Q: What is the starting design, and how does it sit on its target?

A: It is a 67-residue minibinder against a transcriptional regulator from Paenibacillus.

Target: MDRIKDLQTRRLMEILRRFGRADWRNFETGGLKPSEIRILFAVQSGCAEQPEGVTVSEISSFLQISSPTVTPLIKSLEAQGLVHRYNDQEDRRVVRVRLTEEGSRFTKKARESRLRRFQELKDFLGEERSKEFIDTLEMVYQFMERKHVKPEKE

Starting binder: SDKISKEDADEIYAELIKILEKQYGPDDPDILERYKKMVEEAKKNGGNSLAAVLAAVIVVVVAPLFG

Predicted starting complex, target first:
Amino acid sequence: MDRIKDLQTRRLMEILRRFGRADWRNFETGGLKPSEIRILFAVQSGCAEQPEGVTVSEISSFLQISSPTVTPLIKSLEAQGLVHRYNDQEDRRVVRVRLTEEGSRFTKKARESRLRRFQELKDFLGEERSKEFIDTLEMVYQFMERKHVKPEKE
Amino acid sequence: SDKISKEDADEIYAELIKILEKQYGPDDPDILERYKKMVEEAKKNGGNSLAAVLAAVIVVVVAPLFG
Repeated sequence: MDRIKDLQTRRLMEILRRFGRADWRNFETGGLKPSEIRILFAVQSGCAEQPEGVTVSEISSFLQISSPTVTPLIKSLEAQGLVHRYNDQEDRRVVRVRLTEEGSRFTKKARESRLRRFQELKDFLGEERSKEFIDTLEMVYQFMERKHVKPEKE
Repeated sequence: SDKISKEDADEIYAELIKILEKQYGPDDPDILERYKKMVEEAKKNGGNSLAAVLAAVIVVVVAPLFG
């Protein structure tokens, strides 16, 4: 009987329940959901290359989520004054999206806030533990990649 | 190749699915399914091995840090 492994397993389960009860997403400001923030980042990046705005299809491809999932998120962001939608002049079924001035300011603050939280986590853990954590993440990715044994697709 | 009890592993995998559903819910169905698929594949391929359980835990716990 391995009581040390049982104790570590119980610790892990207790920590997971604490994570499940925690509501740290709401402090990411304004009540935006993770998916809404990812949309803002995608639009910001796309508009840097395409001043006329990015299509819903381009956002869908960039985030690897379906267009039916993207459309209601864009509608929500537009209602919040963070993006502007318009139909493409040559194909009315194509919807293009740009950040509003407020959307651009919000997205910059959200990106800076994310970077600040990573820095705070690194400061809390210290240099050695932060390096070990990053190394562990790389190993986890390699483990998951090997278990999936699938060719990558475009 | 350490293992934990099958009952404990199954409980952990179930808890991870609950965490994902709470975090991503109906507002993020494609992202939710993507993470759930990763957890279910870890469970299917690694079962109660410690490596598979820990990999699934790290994926679920770390995902919110990246927004």

All structures and binding changes here are computed predictions, not measurements. The binder's first helix lies along target M13, L16 and G20. Its second helix and the preceding loop make polar contacts around target S35, S66 and T69, while its third meets hydrophobic target residues including F19, F118, V140 and F143. Each trial swaps binder residues in the parent sequence, the best design so far.

Q: Does binding survive E11I, N45F and F66L intact?

A: No, it is predicted to weaken, so the parent stays. Binder E11 lay against target M13, N45 hydrogen-bonded to target K147's backbone, and F66 touched target F118. The variant has no reliable pose, leaving the cause open.

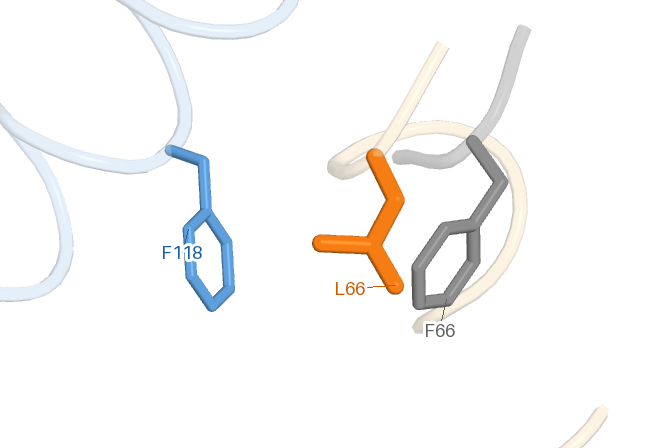
F66L beside target F118, with the old side chain gray, the new one orange and target residues blue. Each close-up shows one of several predicted models, with close polar atoms joined by dashes; some don't hold up in repeat predictions, and the text doesn't count them.

Q: How does D30L compare with the parent in affinity?

A: It is predicted to outperform it and becomes the parent sequence. At the start of the second helix, aspartate hydrogen-bonded to target S66 and T69. Leucine instead rests against target T69 and L73, suggesting that nonpolar packing is worth more here than those bonds.

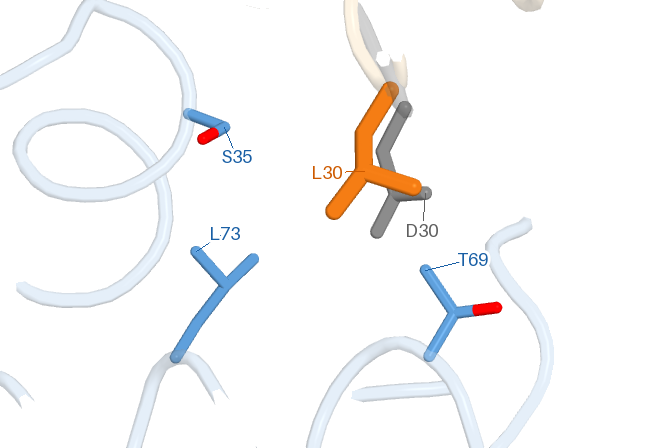
D30L near target S35, T69 and L73, with the old binder laid onto the new pose.

Q: With A42L, would the complex be more or less stable?

A: About equally stable in the model, so it is not kept. Alanine made no lasting contact. Leucine reaches target F143 and M144, but binder A55 loses M144, perhaps cancelling the gain.

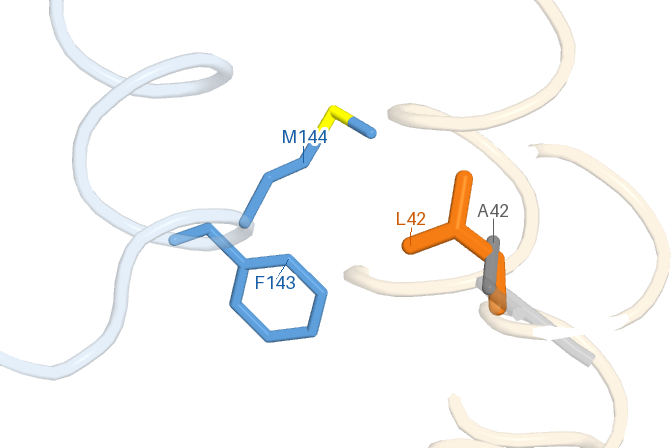
A42L beside target F143 and M144.

Q: After D28Y, V57A and P64Y, does the binder attach better?

A: No, far less well by prediction, and the parent stands. The swaps remove D28's hydrogen bonds to target S35, shorten V57 against target L12 and L16, and add bulk near target R117. No dependable pose remains to separate their effects.

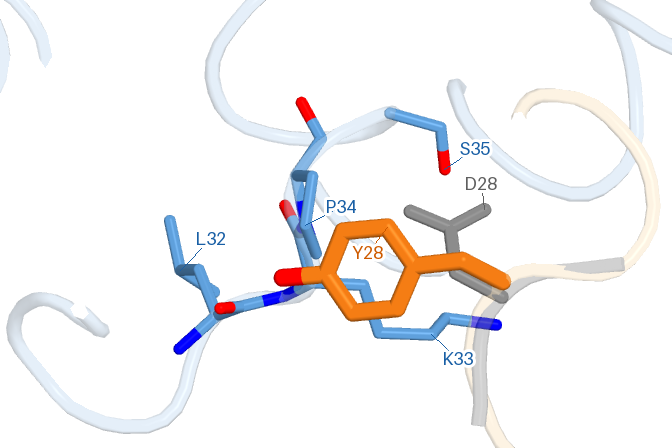
D28Y near target K33, P34 and S35, with the variant laid onto the earlier pose.

Q: Should L16H, A52I and F66Y go into affinity maturation?

A: No, they sharply undermine predicted binding and leave no trustworthy pose. Binder L16 touched target L16, A52 met target F143, and F66 met target F118. Added polarity or crowding at these hydrophobic contacts could be responsible.

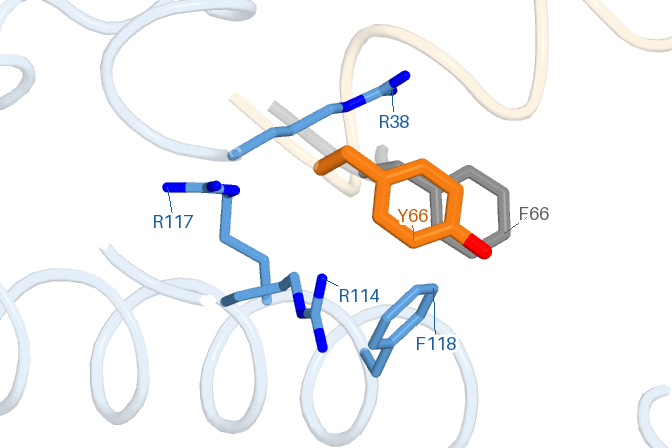
F66Y among target R38, R114, R117 and F118.

Q: Does binding hold up under I12N, K22H, I31V and R34E?

A: No, the model has it weakening greatly, with no clear pose, so all are dropped. I12 covered target M13, K22 bonded to the target backbone at G20 and R21, and I31 met target P34, S35 and R38. Any relief of repulsion between binder R34 and target R38 is evidently insufficient.

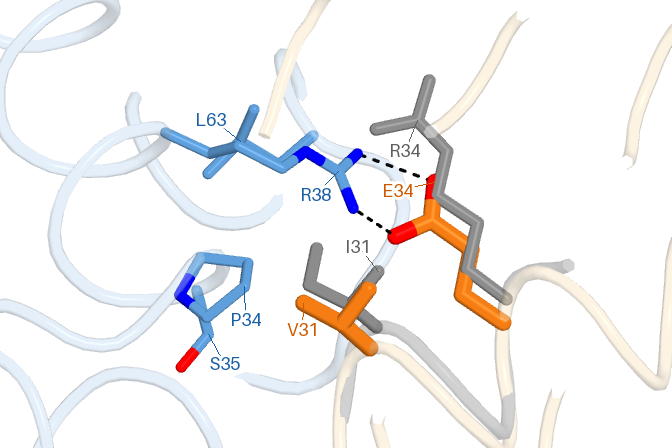
I31V and R34E near target P34, S35 and R38.

Q: Where do E11L, L30I and G67A stand against the parent?

A: They match its predicted affinity closely and are not adopted. Position 11 loses a salt bridge to target R17, while A67 gains a backbone hydrogen bond to target R117. I30 still touches target T69 and L73, so isoleucine seems tolerable.

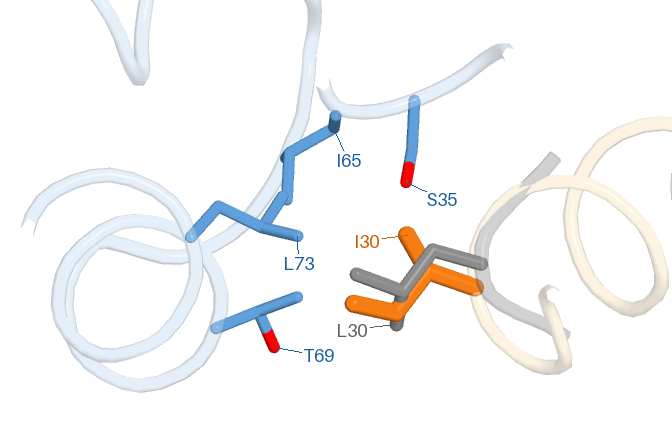
L30I beside target S35, T69 and L73.

Q: Would I4V, L30D, A42L and V61I make the complex more or less stable?

A: Less stable, as modelled, so the parent remains. V4 and L42 only graze the target, and I61 adds target L16. Aspartate 30 trades packing on target L73 for bonds to S66. That reverses the earlier gain and is the likeliest cause, though not isolated here.

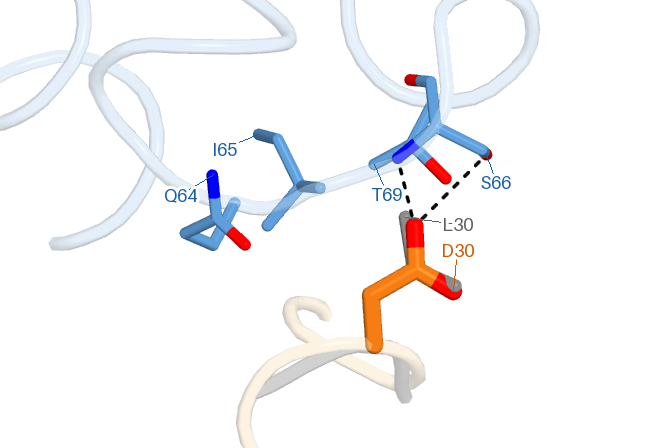
L30D near target I65, S66 and T69, with the old binder laid onto the new pose.

Q: Does the binder attach better with R34E alone?

A: No, it is expected to attach less well, and the swap is set aside. Glutamate removes a like charge near target R38 and hydrogen-bonds to target S66 and T69. However, binder I31 loses target P34 and R38, and D28 loses P34, which may outweigh the new bonds.

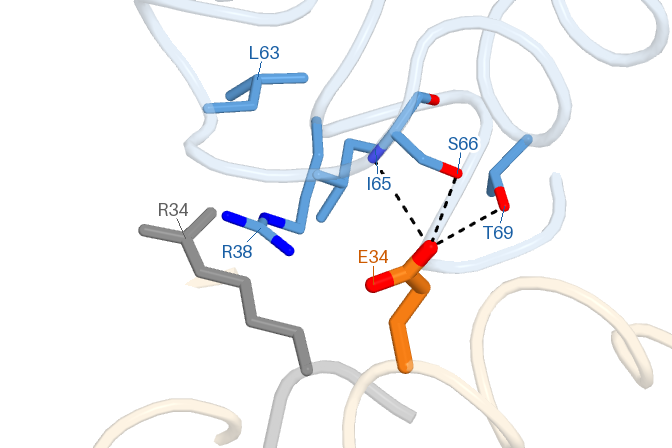
R34E near target R38, S66 and T69.

Q: Is V61Y one to take into maturation?

A: No, predicted binding drops steeply and no reliable pose emerges. Valine in the third helix sat against target F19. Tyrosine's large ring and hydroxyl probably do not fit that hydrophobic space.

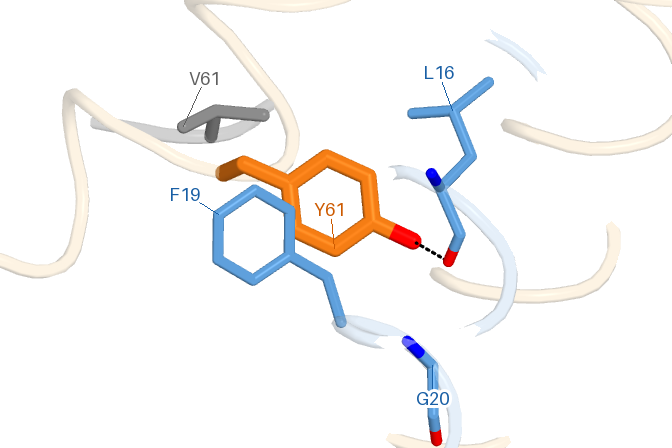
V61Y beside target L16, F19 and G20.

Q: Does binding come through E11K, Y24N and D28F intact?

A: No, it is computed to weaken severely, without a settled pose, and none is kept. Lysine would face target R17 with a like charge, asparagine removes the ring on target P34, and phenylalanine cannot replace aspartate's side-chain bonding to target S35. Any could contribute.

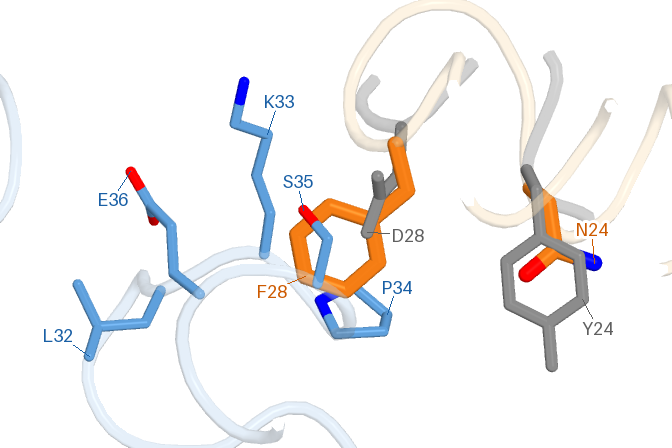
D28F and Y24N near target K33, P34 and S35, with the variant laid onto the earlier pose.

Q: How does affinity with E15L, V53I and G67N compare?

A: It exceeds the parent's in the prediction, and all three carry forward. L15 keeps glutamate's contacts with target L16 and R17 and adds M13, plausibly extending the hydrophobic face. N67 makes a backbone hydrogen bond to target R117, while I53 has no steady contact. The credit cannot be divided.

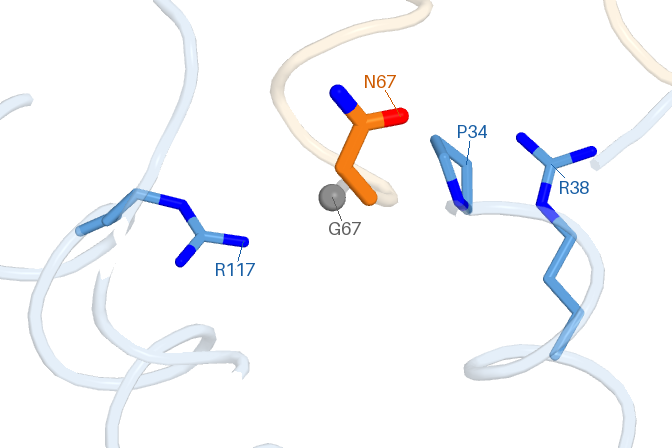
G67N near target P34, R38 and R117.

Q: What would R34E, N48P, A63S and P64V do to the complex's stability?

A: The modelled complex is more stable, making this the new parent. V64 reaches target W24, which proline did not, and E34 bonds to target S66 and T69. P48 and S63 make no lasting target contact. Since R34E alone hurt an earlier parent, either its effect depends on context or the other swaps compensate.

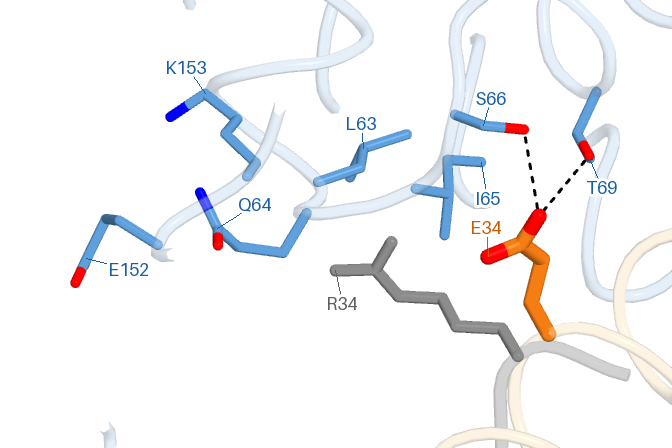
R34E near target I65, S66 and T69.

Q: After V61L, does the binder attach better?

A: No, about as before in the model, so valine stays. Leucine keeps target F19 and adds L16. Together with the tyrosine result, this suggests room for a slightly larger aliphatic group, but no reward for it.

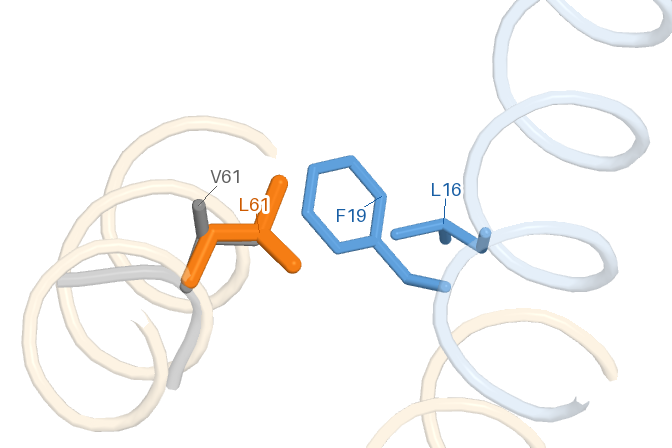
V61L beside target L16 and F19.

Q: Do I4Y, K22W and Y35Q belong in the maturation round?

A: No, they badly undermine expected binding and leave the pose uncertain. Binder Y35 hydrogen-bonded to target R38, while I4 and K22 only brushed the target near K5 and G20. Losing that bond or accommodating the new rings might be the problem.

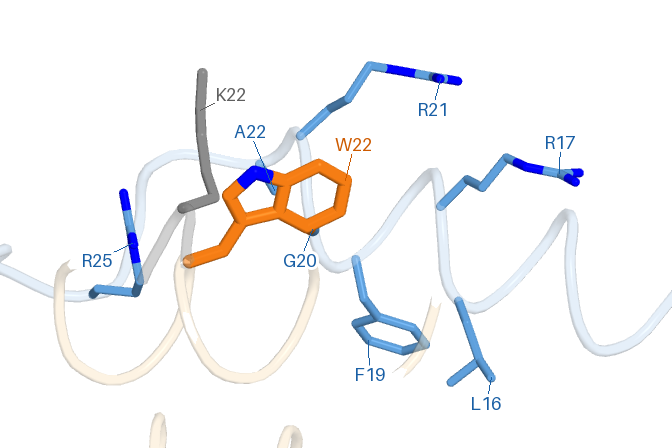
K22W near target G20, R21 and R25.

Q: Is binding preserved with D8S, Y24K and D27E?

A: No, predicted binding falls a long way, and the parent is retained. S8 largely loses target T9 and M13, K24 leaves target P34, and E27 holds no steady contact. The pose shifts, and binder I58 comes off target V140.

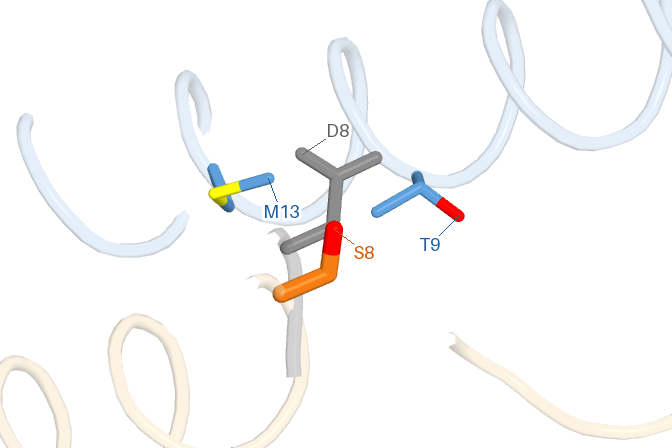
D8S beside target T9 and M13.

Q: How do L15Y, K22I and L54A measure up to the parent?

A: They fall far short in computed affinity and are discarded. Y15 keeps target L16 and R17 but loses M13. I22 only grazes target G20, and A54 gives up a faint contact with target L12. These modest changes do not fully explain so large a drop.

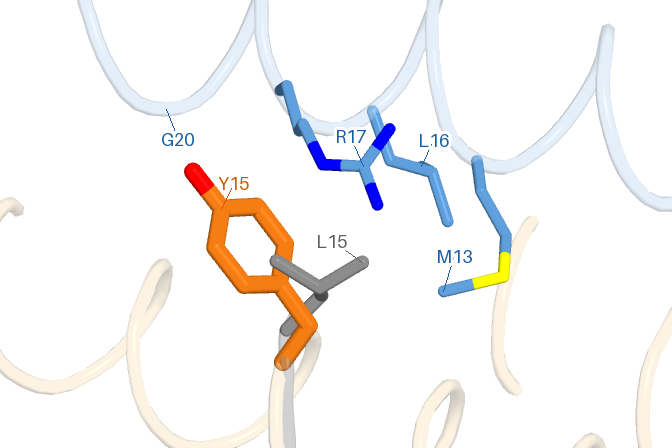
L15Y near target M13, L16 and R17.

Q: With Y24F, A42L and N67L, is the complex more or less stable?

A: More stable by prediction, and this becomes the parent. F24 stays on target P34, L67 now packs there too, and binder L30 regains target L73. L42 only skims target F143 and M144 and was neutral alone earlier, so nonpolar cover around P34 is a plausible explanation.

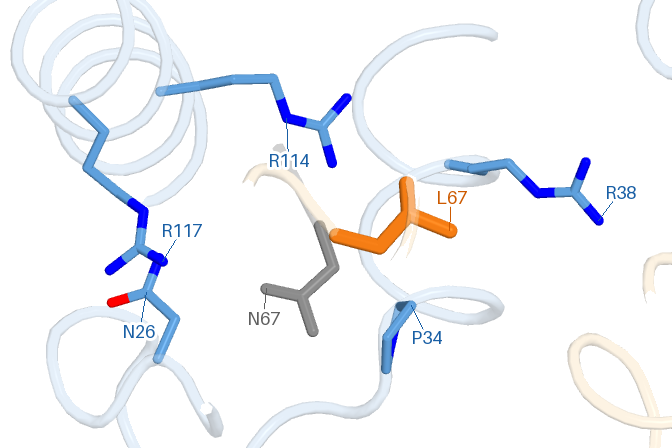
N67L near target P34, R38 and R117.

Q: Do D28S, K37R and L42V help the binder attach?

A: No, it is predicted to attach much less well, so they are left out. Serine loses aspartate's hydrogen bonds to target S35 and its packing on K33 and P34, while binder L30 slips off target L73. R37 and V42 make little or no contact, which points toward position 28 without proving it.

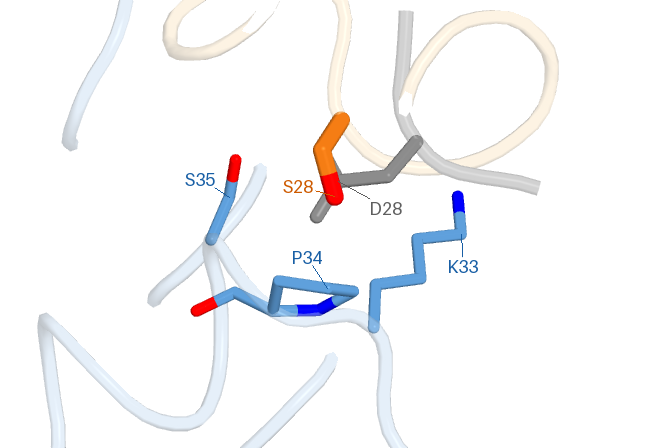
D28S beside target K33, P34 and S35.

Q: Which design is best overall?

A: The parent formed with Y24F, A42L and N67L, predicted to bind far better than the start. It also carries E15L, D30L, R34E, N48P, V53I, A63S and P64V. In its confidently modelled interface, binder E34 forms a salt bridge with target R38.

Final binder: SDKISKEDADEIYALLIKILEKQFGPDDPLILEEYKKMVEELKKNGGPSLAAILAAVIVVVVSVLFL

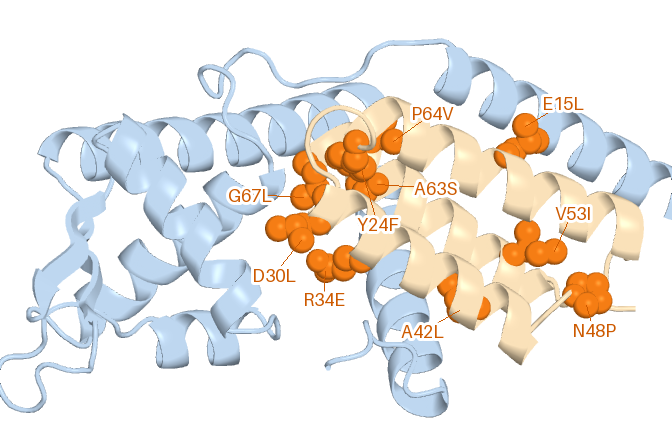
The final complex, with the target pale blue, the binder pale orange and changed side chains as orange spheres.

Q: What does this target want from a binder?

A: The predictions favor a broad nonpolar face. Binder I12, L15, L16, I19 and V57 cover target L12, M13, L16 and F19. A51, A55, I58 and V59 meet target V140, F143 and M144, and F66 meets F118 and L121. The clearest single gain is leucine at binder position 30, against target T69 and L73. Nonpolar groups around target P34 and W24 also appear welcome, though they arrived alongside other swaps.

Among polar contacts, the predictions favor keeping binder D28 on target S35: every variant replacing it fares far worse, although none changes it alone. They argue against tyrosine at binder position 61, aspartate at 30 and, less certainly, polar replacements for the ring at 24. Extra hydrogen bonds seem a poor trade when they cost existing packing.